The surface this nanobody covers on its target, a metal-binding protein from Bacillota, is made of several loops and neighbouring stretches of helix and strand. It mixes hydrophobic side chains with polar ones and exposed backbone.

Target sequence: MSVSDILNNFINAPANQPYPIHQYAFISPIDIPFTKEVRAACEANLCGRYGKSWACPPGAGDWEELRDHYKNYKNALVYTTKHDLEDSFDIEGMDEGRIQHEKLDQTVLGLLENEKEPFELLGAGSCSLCEKCTYPDAPCRFPQKAKRSMEACGIDVVSLSKSCGINYTNGANTVTYFSVIYF

Starting binder sequence: EVQLVESGGGLVQPGGSLRLSCAASGFTFSNYNMGWFRQAPGQEREFVALIRWVDDDTDYEDSAKGRFTISRDNAKNTVYLQMNSLKPEDTGVYFCAALFSLPSSGVYYIYWGQGTQVTVSS

Every structure and binding effect described here comes from computation, not measurement. Residues are numbered sequentially along each chain, not by an antibody scheme. Each design makes its substitutions in the running best, which is initially the starting binder, and CDR1, CDR2 and CDR3 are the binder's variable loops.

## Design 1: positions 59 and 100

Does p.Asp59Phe/p.Phe100Leu cost us anything in binding to the target?

Result: Yes, predicted binding falls sharply. In the starting binder, Asp59 in CDR2 hydrogen-bonds to target Ser88 and touches Ala172, while Phe100 in CDR3 rests against target Leu46 and Cys47. The variant cannot be placed reliably, so its contacts are unknown. Losing either the polar bond or the aromatic ring could be responsible, and neither substitution is kept.

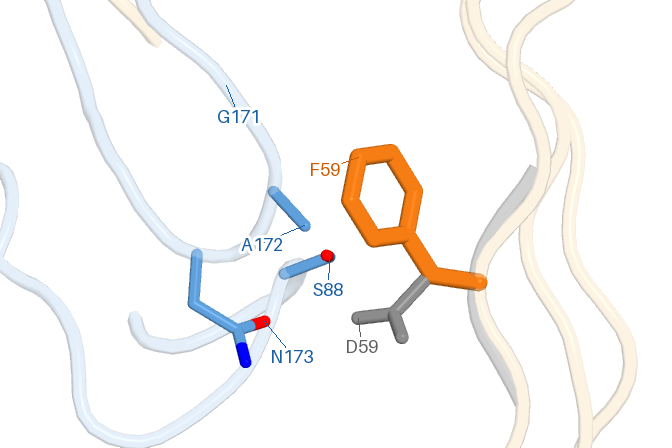
Binder p.Asp59Phe is overlaid on the earlier pose near target Ser88 and Ala172, with the old side chain gray, the new one orange and target residues blue. Throughout, dashed lines are the polar contacts of just the one model drawn; the text follows the consensus of the predictions, so the two can differ.

## Design 2: position 100

How would binding shift if the binder took on p.Phe100Ile?

Result: It would likely weaken greatly, so the starting binder stays. No dependable model of the complex emerges. Isoleucine is hydrophobic too, which suggests that target Leu46 and Cys47 suit a broad, flat ring better than a shorter, branched side chain.

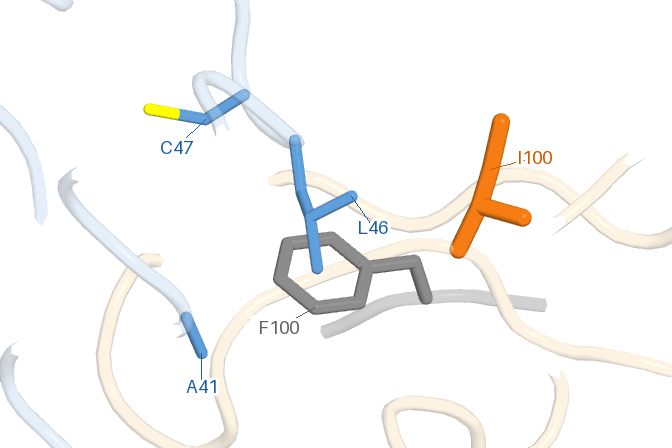
Binder p.Phe100Ile is shown with target Ala41, Leu46 and Cys47.

## Design 3: position 103

Would p.Pro103His be a step backward for this binder?

Result: Yes, predicted binding worsens severely, and proline stays. Pro103 in CDR3 sits against target Val157 and Tyr168 and forms a backbone hydrogen bond with target Phe178. The variant has no trustworthy pose. Histidine is larger, more polar and less constrained, so it may spoil both the fit and the loop's shape.

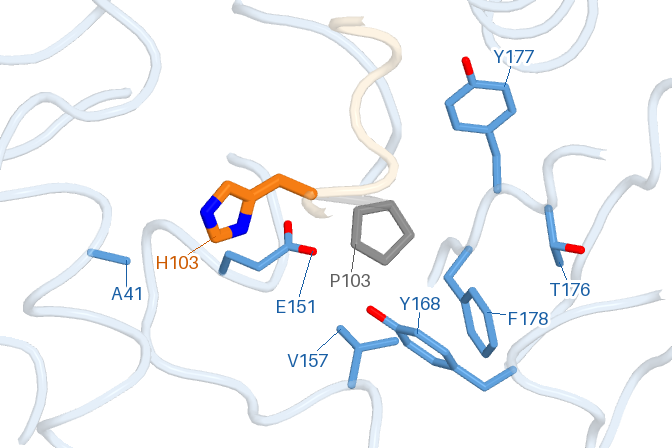
Binder p.Pro103His is laid onto the earlier pose beside target Val157, Tyr168 and Phe178.

## Design 4: positions 52 and 103

Does p.Arg52Tyr/p.Pro103Val cost us any binding?

Result: Yes, a large loss is predicted, and both are dropped. Arg52 in CDR2 hydrogen-bonds to the backbone of target Gly171, which tyrosine may be unable to do. Valine is close to proline in size but lacks the ring that restrains the backbone. With the bound arrangement uncertain and two residues changed, the cause stays open.

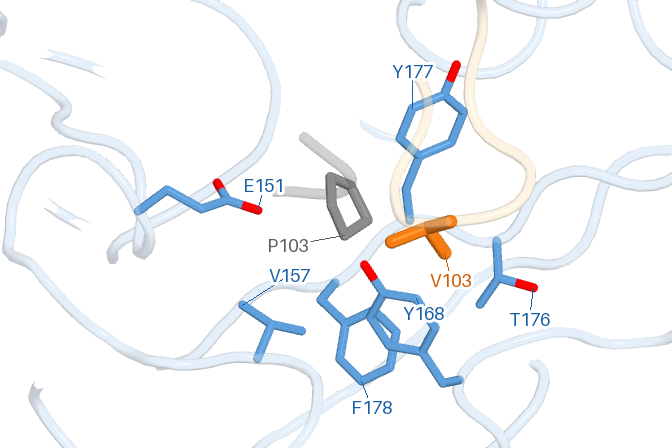
Binder p.Pro103Val is superimposed on the earlier pose near target Val157, Tyr168 and Phe178.

## Design 5: position 101

How would binding to the target shift with p.Ser101Phe?

Result: It is predicted to strengthen, and this becomes the running best. Ser101 in CDR3 has no stable contact, whereas phenylalanine reaches target Met94, Val175 and Tyr177. Covering this hydrophobic patch probably explains the gain. Nearby, binder Pro103 gains contact with target Phe178, and binder Tyr108 touches and hydrogen-bonds to target Asp95, although binder Ser105 loses its side-chain bonds to target Ser149 and Glu151.

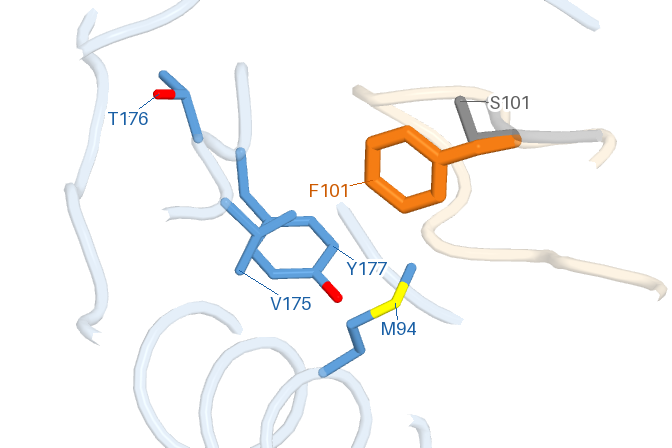
Binder p.Ser101Phe is shown with target Met94, Val175 and Tyr177.

## Design 6: positions 99 and 100

Would p.Leu99Lys/p.Phe100Tyr be a step backward?

Result: No, it is a predicted step forward, and both join the running best. Like leucine, Lys99 in CDR3 lies against target Phe89, but it also reaches Met94 and hydrogen-bonds to the backbone of target Ser88. Its long hydrocarbon stem and polar tip seem to suit this mixed site. Tyr100 keeps a ring against target Leu46.

Elsewhere, binder Tyr109 gains a bond to the backbone of target Leu46, while binder Phe47, Asp59 and Val107 lose interactions with target Phe89, Ser88 and Arg49, respectively. Neither substitution can be credited alone.

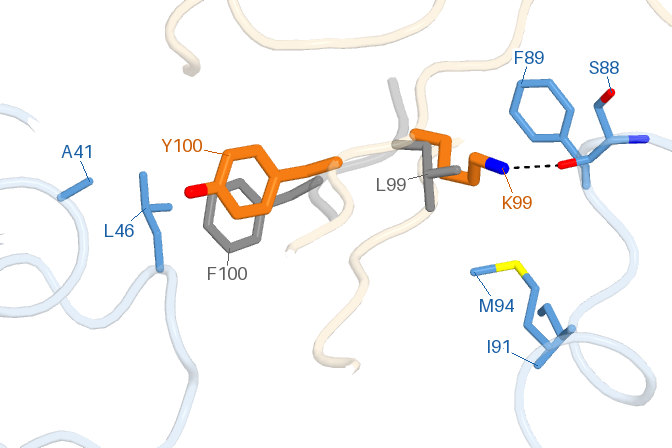
Binder p.Leu99Lys/p.Phe100Tyr appears with target Leu46, Ser88, Phe89 and Met94.

## Design 7: position 107

Does p.Val107Lys cost us anything in binding?

Result: Yes, much of the computed binding is lost, so valine stays. Val107 in CDR3 touches target Cys47, and the lysine variant finds no convincing placement. A long, positively charged side chain may fit poorly at this small nonpolar contact, especially with target Arg49 nearby.

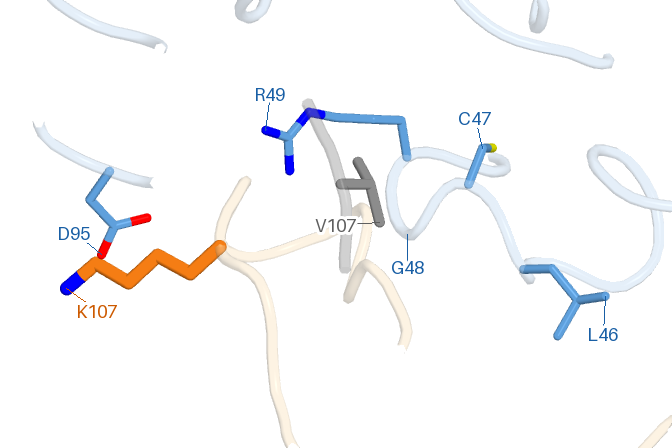
Binder p.Val107Lys is overlaid on the earlier pose near target Cys47 and Arg49.

## Design 8: positions 102 and 108

How would binding shift if the binder took on p.Leu102Arg/p.Tyr108Asn?

Result: It would likely weaken greatly, and this CDR3 pair is discarded. Arg102 keeps leucine's contact with target Glu151 but loses Cys47, and no salt bridge appears. Asn108 still touches target Ile91 and Met94 but lacks tyrosine's packing and hydrogen bond with Asp95. Binder Ser104, Ser105 and Tyr109 each lose a hydrogen bond too, suggesting a disturbed loop that new contacts in CDR2 and the framework do not offset.

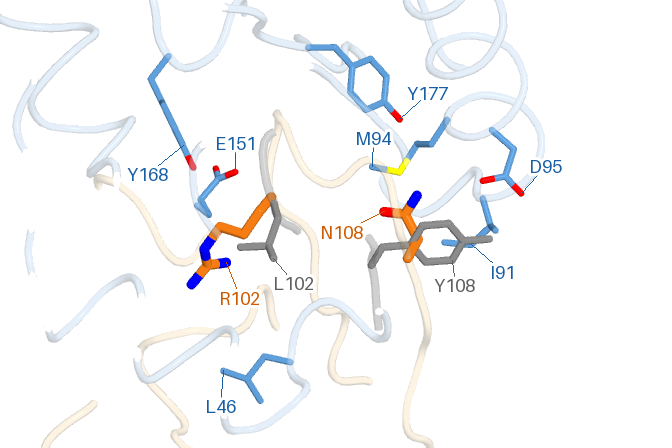
Binder p.Leu102Arg/p.Tyr108Asn is shown with target Ile91, Met94, Asp95 and Glu151.

## Design 9: position 101

Would p.Phe101Gly set this binder back?

Result: Yes, predicted binding worsens sharply, and phenylalanine stays. The complex cannot be modelled with confidence. Glycine has no side chain to cover target Met94, Val175 and Tyr177, and its flexibility may also loosen CDR3.

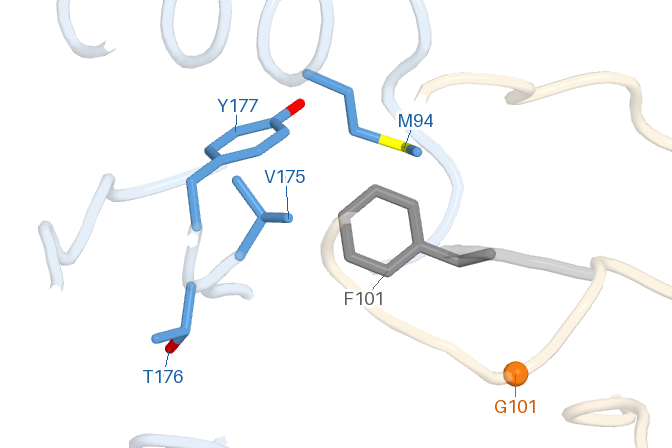
Binder p.Phe101Gly is laid onto the earlier pose beside target Met94, Val175 and Tyr177.

## Design 10: positions 98 and 105

Does p.Ala98Val/p.Ser105Asp carry a cost in binding?

Result: Yes, a heavy one is predicted, and neither is kept. In CDR3, Ala98 only grazes target Phe89, while Ser105 bonds through its backbone to target Gly125 and Glu151. The variant's placement is uncertain. Aspartate might be repelled by target Glu151, or valine might crowd the base of the loop.

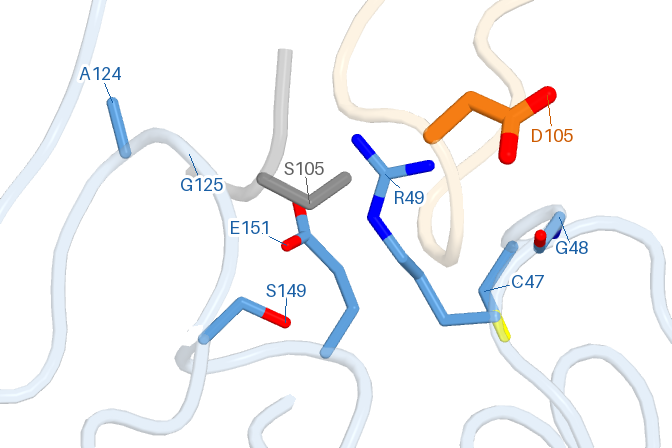
Binder p.Ser105Asp is superimposed on the earlier pose near target Gly125, Ser149 and Glu151.

## Design 11: position 33

How would binding to the target shift with p.Asn33Asp?

Result: It is expected to strengthen, and Asp33 enters the running best. Asn33 in CDR1 only brushes target Phe89, and aspartate makes no lasting contact. The substitution adds negative charge with little change in size, but the contacts do not explain the gain.

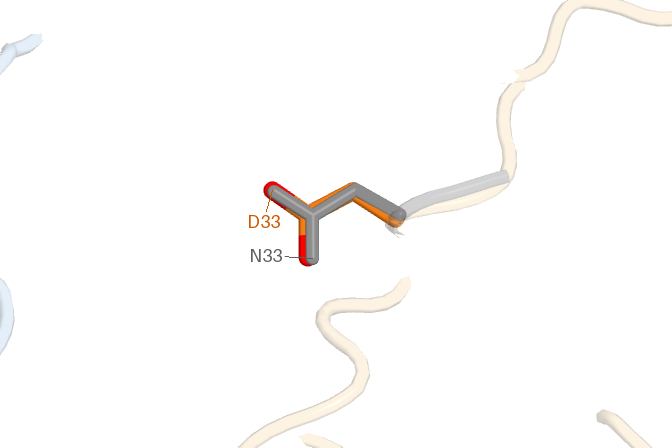
Binder p.Asn33Asp is shown with no target residue close enough to draw.

## Design 12: position 101

Would p.Phe101Ser be a step backward for this binder?

Result: Yes, modelled binding worsens greatly, so the running best is unchanged. Returning to serine gives up target Met94, Val175 and Tyr177. Binder Phe47, Ser104 and Ser105 pick up contacts, but these apparently cannot replace the ring. Together with the glycine result, this points to hydrophobic coverage as what matters here.

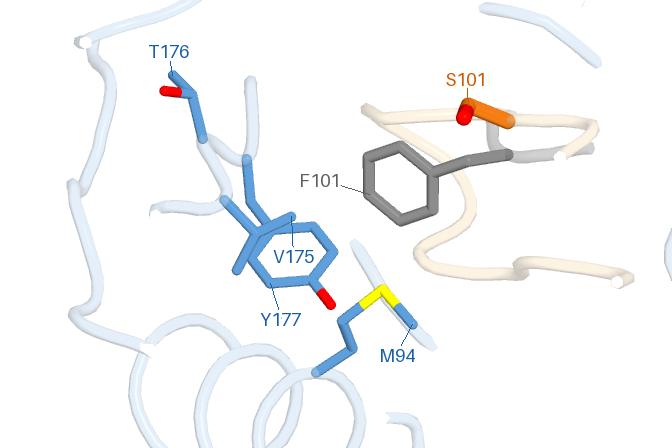
Binder p.Phe101Ser appears with target Met94, Val175 and Tyr177.

## Design 13: position 103

Does p.Pro103Ile cost us anything in binding?

Result: Yes, the predicted loss is large, and proline is retained. Isoleucine still touches target Val157, Tyr168 and Phe178 and adds Tyr177, but its backbone bonds to target Glu151 instead of Phe178. Binder Phe101 loses target Met94, and binder Ser104 and Ser105 each lose a hydrogen bond. Extra packing seems a poor exchange for the loop geometry that proline supports.

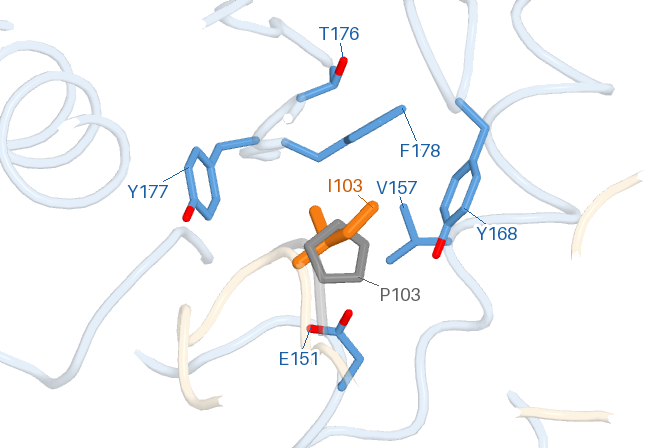
Binder p.Pro103Ile is shown with target Glu151, Val157, Tyr168, Tyr177 and Phe178.

## Design 14: positions 31 and 57

How would binding shift if the binder took on p.Asn31Thr/p.Asp57Ser?

Result: It is predicted to strengthen, and both are carried forward. Position 31 in CDR1 has no persistent target contact before or after. Asp57 in CDR2 lightly touches target Thr169, while serine holds no regular contact. The contacts reveal neither why the pair helps nor which substitution matters.

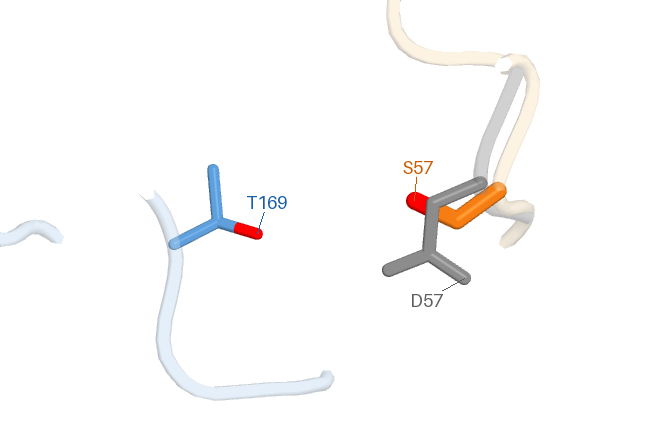
Binder p.Asp57Ser is shown near target Thr169.

## Design 15: positions 102 and 105

Would p.Leu102Asn/p.Ser105Asn be a step backward?

Result: Yes, computed binding worsens, and the pair is dropped. Leu102 lies against target Cys47 and Glu151, whereas the polar Asn102 only skims Glu151. Asn105 keeps the backbone bond to target Gly125 but trades Glu151 for Arg49. Binder Pro103 also loses target Val157, and binder Ser104 loses bonds to target Met150 and Glu151, suggesting a less snugly seated loop.

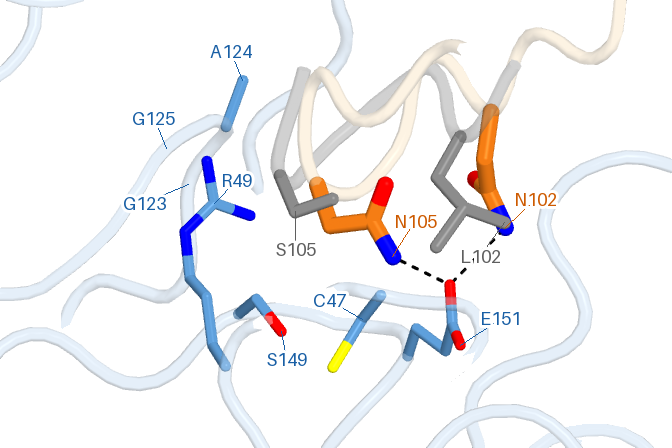
Binder p.Leu102Asn/p.Ser105Asn appears with target Cys47, Arg49, Gly125 and Glu151.

## Design 16: positions 99 and 109

Does p.Lys99Phe/p.Tyr109Lys cost us any binding?

Result: Yes, predicted binding drops, and the running best stands. Phe99 retains target Phe89 and Met94 but cannot make lysine's bond to the Ser88 backbone. Tyr109 in CDR3 rests on target Leu46 and bonds to the backbone of target Asn45, Leu46 and Gly48, whereas Lys109 scarcely reaches Leu46. Binder Leu102 and Tyr108 also lose some packing. The missing hydrogen bonds are a plausible cause, though each substitution's share is unknown.

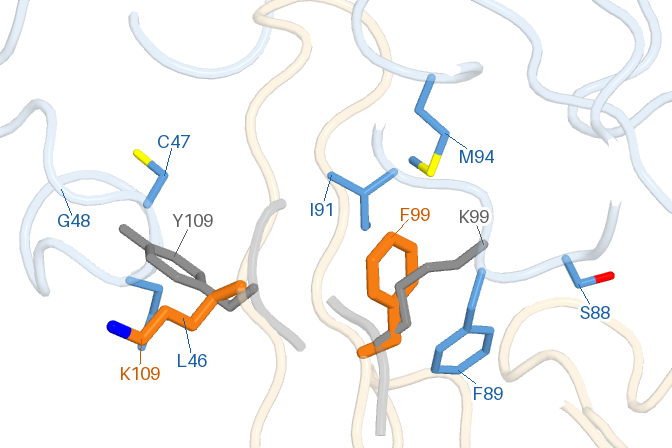
Binder p.Lys99Phe/p.Tyr109Lys is shown with target Leu46, Gly48, Ser88, Phe89 and Met94.

## Design 17: position 103

How would binding to the target shift with p.Pro103Phe?

Result: It would likely weaken greatly, so proline stays. Phenylalanine makes only glancing contact with target Ala124, Glu151 and Tyr168, giving up proline's close packing and its backbone bond to target Phe178. Binder Phe101 loses target Met94, and binder Ser104 loses bonds to target Ala124 and Phe178. The bulky ring probably keeps the loop from settling into place.

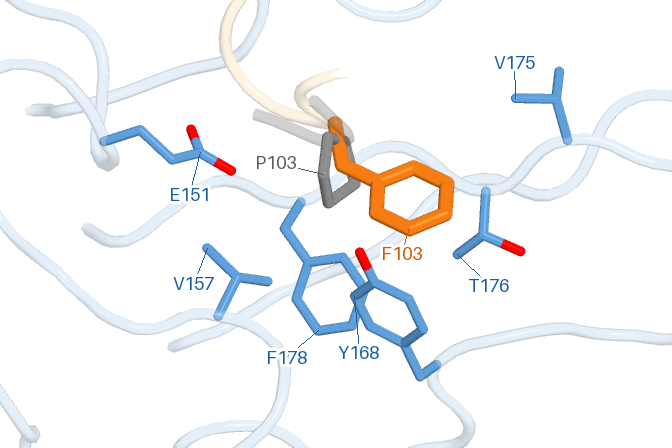
Binder p.Pro103Phe is shown with target Glu151, Val157, Tyr168 and Phe178.

## What the predictions favor

The overall best is design 14, which carries p.Asn31Thr/p.Asn33Asp/p.Asp57Ser/p.Leu99Lys/p.Phe100Tyr/p.Ser101Phe. It is predicted to bind far better than the starting binder, and its interface is modelled with confidence.

Final binder sequence: EVQLVESGGGLVQPGGSLRLSCAASGFTFSTYDMGWFRQAPGQEREFVALIRWVDDSTDYEDSAKGRFTISRDNAKNTVYLQMNSLKPEDTGVYFCAAKYFLPSSGVYYIYWGQGTQVTVSS

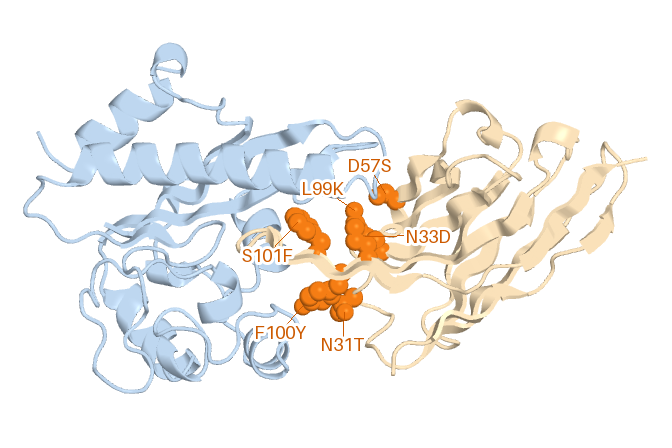
The whole final complex shows the target in pale blue and the binder in pale orange, with side chains that differ from the start as orange spheres.

The predictions favor an interface led by CDR3, supported by CDR2 and framework contacts. Binder position 101 gives the clearest lesson: a large hydrophobic ring suits target Met94, Val175 and Tyr177. An aromatic residue at binder position 100 suits target Leu46, and lysine at 99, tested only alongside other substitutions, combines packing on target Phe89 with a bond to the target backbone. Proline at binder position 103 appears to set up the hydrogen bonds of Ser104 and Ser105 beside it. The models also favor keeping the binder's nonpolar Val107 and, on evidence from paired substitutions, Leu102, Ser105, Tyr108 and Tyr109. Binder Asp33 and the Thr31 and Ser57 pair are favored without a visible contact to explain why.

In the binder, the predictions argue against replacing Pro103, shrinking Phe101, putting a branched aliphatic residue at 100 or placing lysine at 107. More broadly, they disfavor substitutions that disturb CDR3's hydrogen bonds to the target backbone, even when new contacts appear in return.